Fitting a minibinder to a DUF2190 family protein

A tryptophan on a beta strand marked the binding site of this DUF2190 family protein. Together with a second tryptophan, a leucine and an isoleucine, it formed a hydrophobic surface set among polar residues. Nothing here was measured: the structures were computed, and every binding outcome was inferred from them.

Target sequence: MAKNQKYPENKHIALTADKAYKSGQAVAIGAYRGVALIDAEQGDRVTVWLDGSWEIDVTGALTEGQVVYLGSSGLTATANDTPWGVSNQAKATGTGPAEVAPFGMLAPSAGGSGE

Starting minibinder, 73 residues: LKYRRGGRTYFFHRIELERDGERLDLIAEFEEENGRIFFIEAFEADEKENVPMSEAEQEYLLREFLEWLRENQ

Structure prediction before any mutation:
Amino acid sequence: MAKNQKYPENKHIALTADKAYKSGQAVAIGAYRGVALIDAEQGDRVTVWLDGSWEIDVTGALTEGQVVYLGSSGLTATANDTPWGVSNQAKATGTGPAEVAPFGMLAPSAGGSGE
Amino acid sequence: LKYRRGGRTYFFHRIELERDGERLDLIAEFEEENGRIFFIEAFEADEKENVPMSEAEQEYLLREFLEWLRENQ
């Protein structure tokens, strides 16, 4: 049995917020992709949940299984440098709720720039 | 706050609990099954470890969440 396990699960983590967040908002900090569980100001600790699926507004048309990205105004179907997760459903164009799932923790190649 | 995992529905709710004169700022997790809601676990916002909860504390947390749901539905 390995003796170096600290926590048996890593479903959530407290991170230093890089900006203000509200509960339920998509989060991308470092390689983490998740959903804020609490309100936080920039510089505060924000609790981020890393799995499951969530109902979050996404801008743009979606197909089932499509990658969603995090832009300055929230989740978007338009590709950018910040992949966030996938949509579990199709959606017409415009801004509206979709069932989405965060990637949780990105591998370097999945993050585009990988840096 | 509501999420789904493995076909099941879960909720998170932030609840303050008084224990031995201290106020604990908790995030509690609940599961919905067959129209009923059950307490799963609670943790402090900065911590990964679950905070052990007595049956009375679990019941208090569940009542607080259900009251919030009635007021915010």
């Amino acid at each position: 049995m390995a003796k170096n396990q600290k926590y048996p699960e890593n479903k959530h983590i407290a991170l230093t917020a890089d900006k203000a967040y509200k509960s339920g908002q998509a989060v991308a900090i470092g390689a983490y992709r998740g959903v804020a569980l609490i309100d936080a100001e920039q510089g505060d600790r924000v609790t981020v949940w890393l799995d499951g699926s969530w109902e979050i507004d996404v801008t743009g048309a979606l197909t089932e299984g499509q990658v969603v990205y995090l832009g300055s105004s929230g989740l978007t179907a338009t590709a950018n440098d910040t992949p966030w997760g996938v949509s579990n459903q199709a959606k017409a164009t415009g801004t509206g709720p979709a069932e989405v799932a965060p990637f949780g923790m990105l591998a370097p190649s999945a993050g585009g720039s990988g840096e | 706050l509501k999420y789904r995992r493995g076909g099941r529905t879960y909720f998170f709710h932030r609840i303050e609990l008084e224990r031995d004169g201290e106020r604990l700022d908790l995030i509690a997790e609940f599961e919905e099954e067959n129209g009923r809601i059950f307490f799963i676990e609670a943790f402090e916002a900065d911590e990964k470890e679950n905070v052990p909860m007595s049956e009375a504390e679990q019941e208090y947390l569940l009542r607080e969440f259900l009251e919030w749901l009635r007021e915010n539905q």

Each design was made from, and compared with, the best so far, called the template. Residues below belong to the binder unless assigned to the target.

Design 1 combined Leu1Trp and Asp46Trp. Leu1, on the first strand, rested against target Gly24, Leu37 and Trp54, while the loop residue Asp46 grazed target Ala14. The pair was predicted to lower affinity. The complex could not be modelled reliably, so crowding by either bulky ring remained only a possible cause.

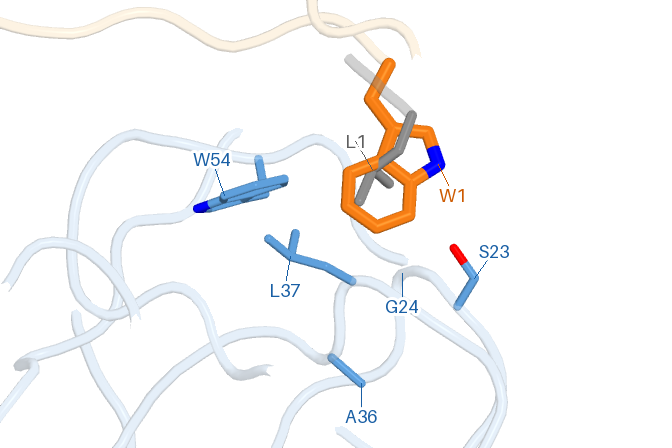
Leu1Trp near target Gly24, Leu37 and Trp54, with the old side chain gray, the new one orange and the target residues blue. Throughout, dashed lines are the polar contacts of just the one model drawn; the text follows the consensus of the predictions, so the two can differ.

Design 2 carried Arg4His and Lys48His. Arg4 shared a backbone hydrogen bond with target Ser53. Lys48, in the loop, lay against target Tyr7, His12 and Ile13 and hydrogen-bonded to target Asn10. The variant was expected to bind about as well as the template. His4 kept the backbone bond, and His48 touched only target Tyr7, suggesting that lysine's other contacts had added little.

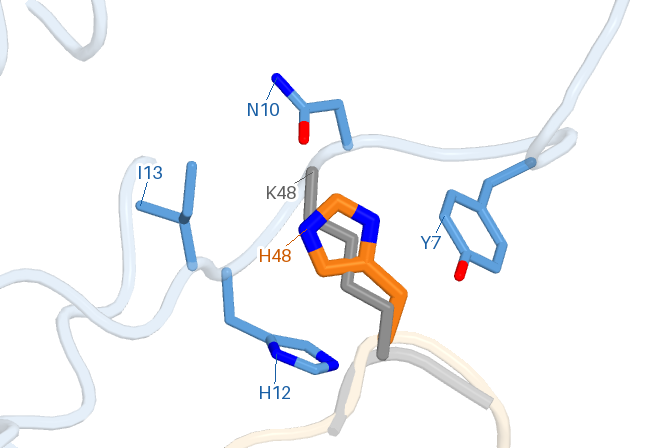
Lys48His with target Tyr7, Asn10, His12 and Ile13.

Design 3, Glu49Val, changed a loop residue that leaned on target Tyr7. It had little effect on predicted binding. Valine kept the contact, which apparently needed no charge.

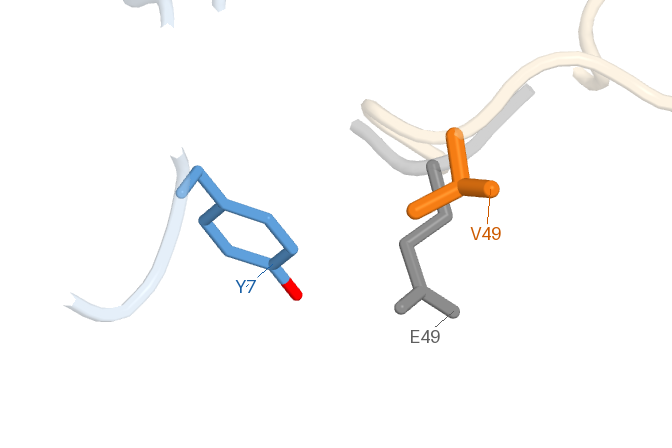
Glu49Val beside target Tyr7.

Design 4 made Arg4Gln and Asp46Arg, at the contacts with target Ser53 and Ala14. Computed affinity was essentially preserved. Gln4 retained the backbone bond, while Arg46 reached target Ile38 and hydrogen-bonded to the backbone of target Asp39 and Arg45. These bonds may merely have replaced bonds to water.

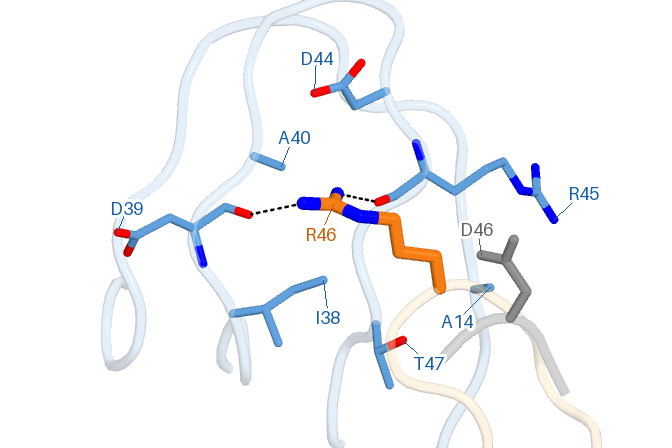
Asp46Arg among target Ala14, Ile38, Asp39 and Arg45.

Design 5, Asp46Glu, lengthened the acid near target Ala14. It was expected to match the template in binding. Glu46 lay against target Arg45, but no salt bridge appeared despite their opposite charges.

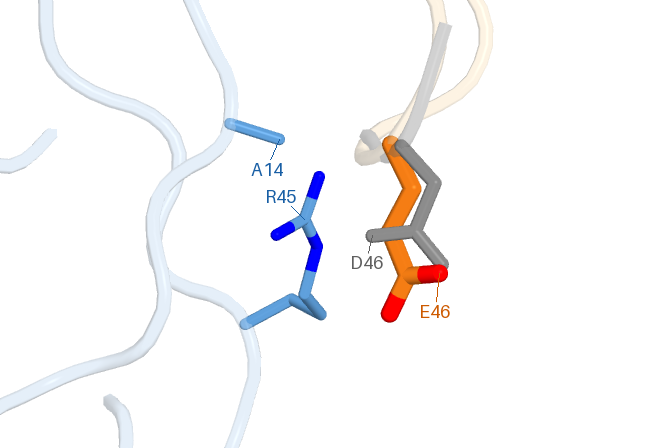
Asp46Glu with target Ala14 and Arg45.

Design 6, Asp46Gln, replaced the same lightly engaged acid with a neutral amide. Predicted binding hardly changed, and the starting sequence remained the template. Gln46 met target Arg45 and hydrogen-bonded to its backbone, while Lys48 left target Ile13, so gains and losses may have cancelled.

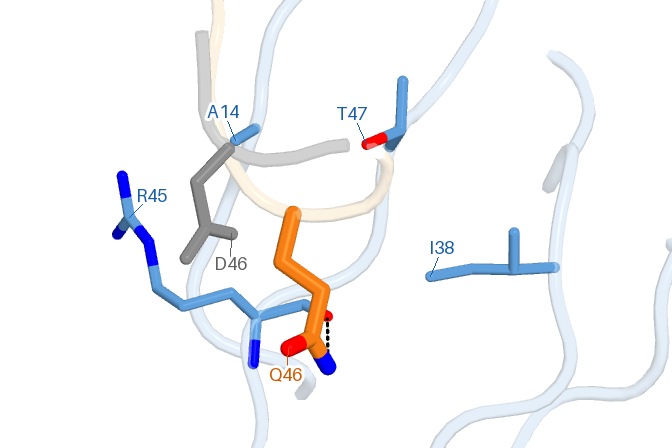
Asp46Gln with target Ala14, Ile38, Arg45 and Thr47.

Design 7 joined Phe12Leu with Lys48Ala. Phe12, on the second strand, covered target Leu37, Trp49 and Trp54, and Lys48 contacted target Tyr7, Asn10, His12 and Ile13. The pair was predicted to enhance affinity greatly and became the template. Leu12 kept target Leu37 and Trp49. Ala48 settled against target Ile13, Ala14 and Thr47, its backbone hydrogen-bonded to target His12. Phe43, on the fourth strand, gained target Leu37 and Thr47, and Glu29 gained target Trp49. Smaller side chains probably let the binder seat more closely, although neither mutation could be credited alone.

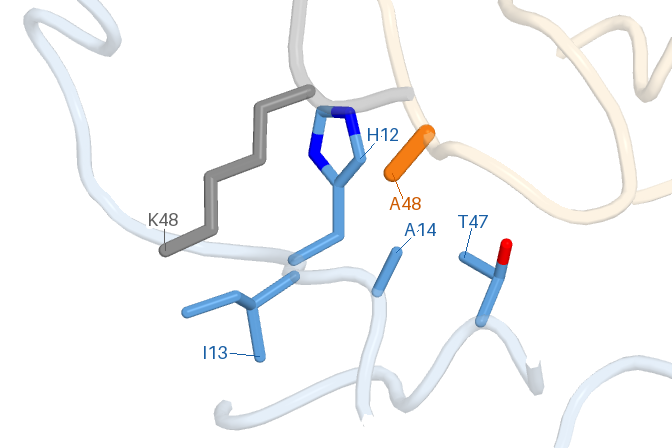
Lys48Ala with target His12, Ile13, Ala14 and Thr47, the old binder superimposed on the new pose.

Design 8 paired Leu1Tyr with Ala45Ser. Leu1 now touched target Gly24 and Leu37, and the loop backbone at Ala45 hydrogen-bonded to target Thr47. The variant was expected to bind far less tightly than the template. Its placement was uncertain, leaving no contacts to interpret, but the resemblance to design 1 suggested that position 1 lacked room for an aromatic ring.

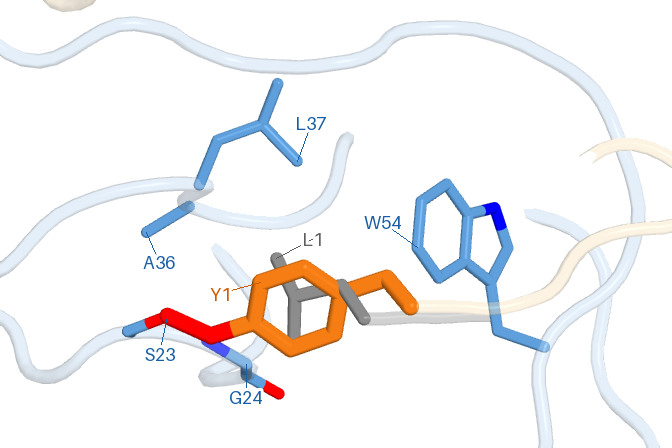
Leu1Tyr near target Gly24, Leu37 and Trp54.

Design 9 returned to Asp46Gln, where the aspartate now brushed target Ala14, Ile38, Arg45, Val46 and Thr47. The mutation improved predicted binding and was carried forward. Gln46 rested on target Arg45, and Ala45 gained target Ile38. Because the same mutation had been neutral in design 6, its value probably depended on how the loop was now seated.

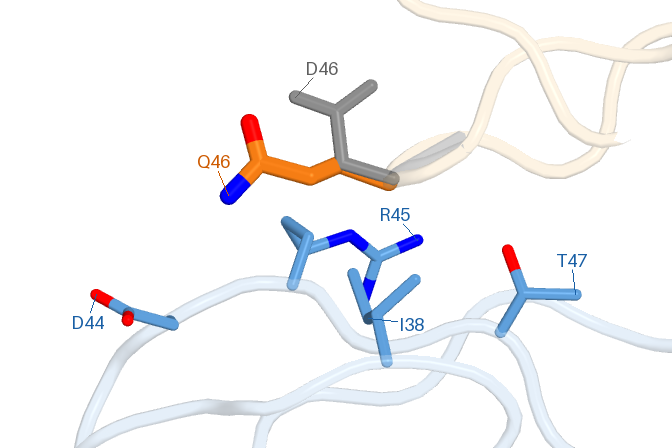
Asp46Gln with target Ile38, Asp44, Arg45 and Thr47.

Design 10, Tyr3Leu, removed a first-strand ring that lay on target Trp49, Gly52 and Trp54. Modelled affinity stayed about level, and the template was kept. Leu3 still touched both tryptophans, so an aliphatic group seemed sufficient.

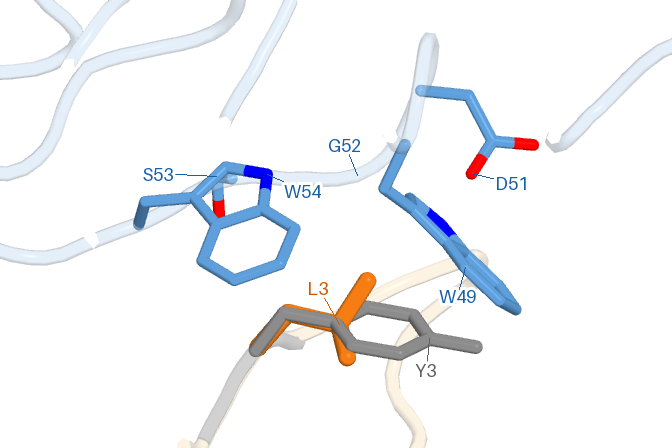
Tyr3Leu against target Trp49, Gly52 and Trp54.

Design 11 combined Tyr3Leu, at those same tryptophans, with Glu47Trp, which replaced a loop acid salt-bridged to target Arg45. It was expected to bind less tightly than the template. Leu3 behaved as before, while Trp47 touched the arginine without pairing with its charge. Since Tyr3Leu alone was neutral, the lost salt bridge was the likely cause.

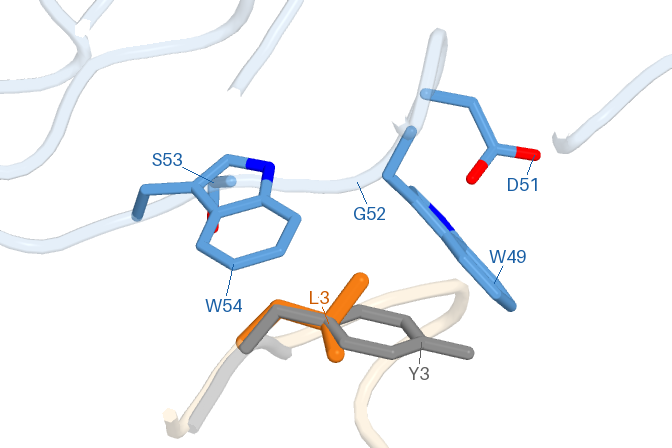
Tyr3Leu in design 11, with target Trp49, Gly52 and Trp54.

Design 12 carried Arg14Thr and Ala48Asp. Arg14, on the second strand, lay along target Ile38, and Ala48 sat against target Ile13, Ala14 and Thr47. The mutations sharply weakened predicted binding. Thr14 scarcely reached target Leu37 and Ile38, whereas Asp48 kept its neighbours and hydrogen-bonded to target His12 and the backbone of target Ile13. Lost packing, the cost of partly burying a charge, or both could have been responsible.

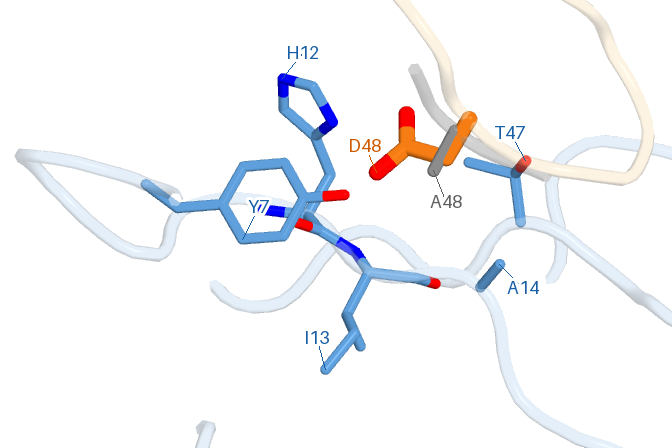
Ala48Asp among target His12, Ile13, Ala14 and Thr47.

Design 13 made Ala45Met and Gln46His, at residues resting on target Ile38 and Arg45, respectively. Computed affinity fell steeply. Both new side chains contacted target Ile38, while Arg14 and Ile27 lost it, and positions 46 and 47 no longer packed against target Arg45. The bulkier loop may have displaced better contacts.

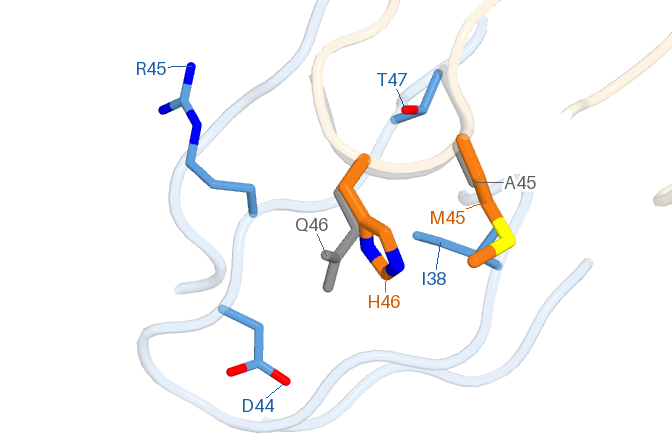
Gln46His and Ala45Met with target Ile38, Arg45 and Thr47.

Design 14 combined Arg14Pro, at the contact with target Ile38, and Val51Leu, at a loop position with no lasting target contact. It was expected to bind more weakly than the template. Neither new residue engaged the target consistently, Ile27 lost target Leu37, and Gln46 lost target Arg45. Proline, which lacks a backbone amide hydrogen, may have disturbed the strand.

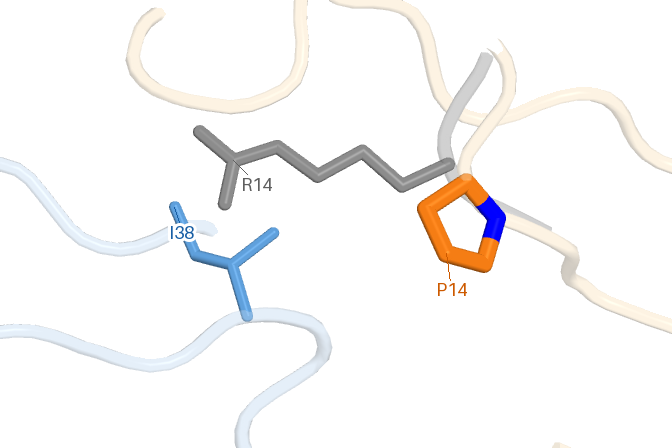
Arg14Pro beside target Ile38.

Design 15 paired Leu1Gly with Gln46Tyr. Leu1 had touched target Gly24 and Leu37, and Gln46 had touched target Arg45. The pair was predicted to lower affinity greatly. Gly1 only skimmed target Trp54, and Tyr46 moved onto target Ile38, which Ala45 left. Glu47 also lost its packing against target Arg45. Either the missing leucine or the rearranged loop could have explained the decline.

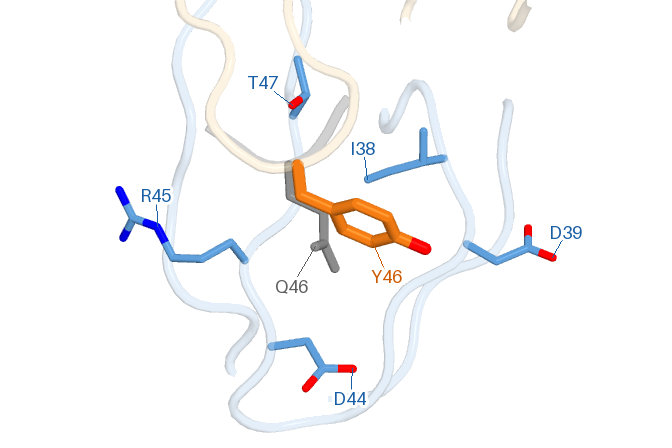
Gln46Tyr with target Ile38, Asp39, Arg45 and Thr47.

Design 16 joined Glu29Arg with Ala48Ser. Glu29, on the third strand, touched target Trp49 and formed a salt bridge with target Lys11, while Ala48 contacted target His12, Ile13, Ala14 and Thr47. The variant was expected to bind more tightly and became the template. Ser48 kept alanine's packing and hydrogen-bonded to target His12 and, through its backbone, to target Thr47. Leu1 regained target Trp54. Arg29 stayed on target Trp49 but faced the like charge of target Lys11. A small hydroxyl may have outweighed that repulsion, although the mutations were not tested separately.

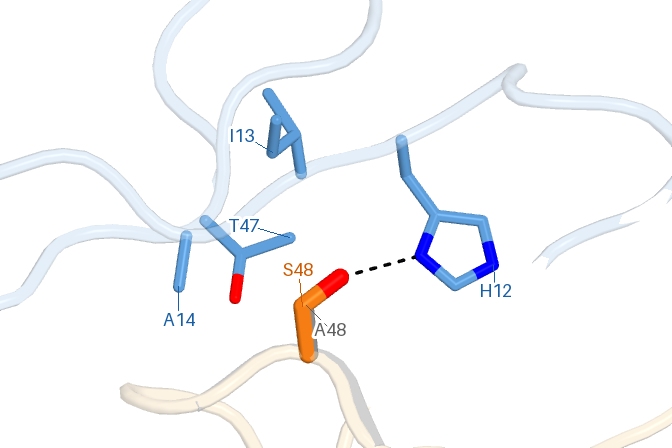
Ala48Ser among target His12, Ile13, Ala14 and Thr47.

Design 17 carried Arg4Ser and Arg5Lys. Arg4 made the backbone bond to target Ser53, and Arg5 touched target Gly52 and formed a salt bridge with target Asp51, close to target Lys11. The pair had little effect on predicted binding and was not kept. Ser4 preserved the backbone bond and Lys5 the salt bridge, so neither interaction seemed to require arginine.

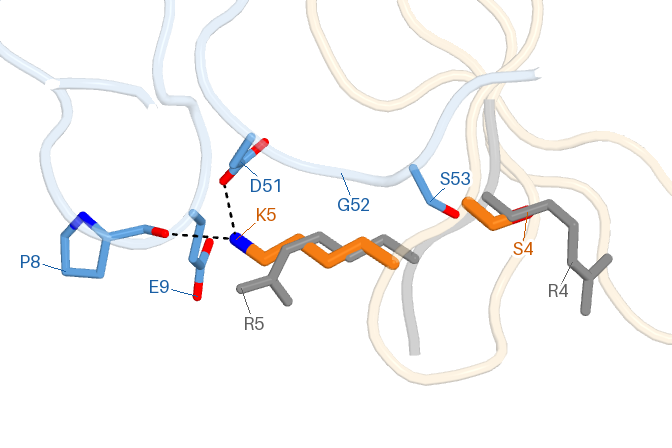
Arg5Lys and Arg4Ser with target Asp51, Gly52 and Ser53.

Design 16 was the best overall. It carried Phe12Leu, Glu29Arg, Asp46Gln and Lys48Ser, had a confidently modelled interface, and was predicted to bind far better than the start.

Final sequence: LKYRRGGRTYFLHRIELERDGERLDLIARFEEENGRIFFIEAFEAQESENVPMSEAEQEYLLREFLEWLRENQ

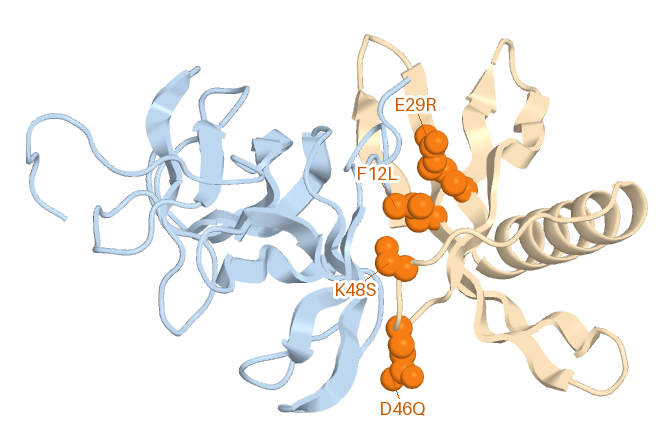
The final complex, with the target pale blue, the binder pale orange and the side chains that differ from the start as orange spheres.

The predictions favored a binder that covered target Leu37, Ile38, Trp49 and Trp54 using Leu1, Tyr3 or Leu3, Leu12, Ile27, Phe43 and the long side chain of Arg14. Position 4 bonded through its backbone and accepted varied side chains, while either arginine or lysine at position 5 paired with target Asp51. In the loop, they favored a small Ala45, Gln46 and an acidic Glu47 against target Arg45, and a small, uncharged residue at position 48, with serine faring best in the company of Arg29. They disfavored aromatic residues or glycine at position 1, threonine or proline at 14, serine or methionine at 45, rings at 46 or 47, and aspartate at 48. Those warnings all came from paired mutations, and only for Glu47Trp had the partner been tested alone.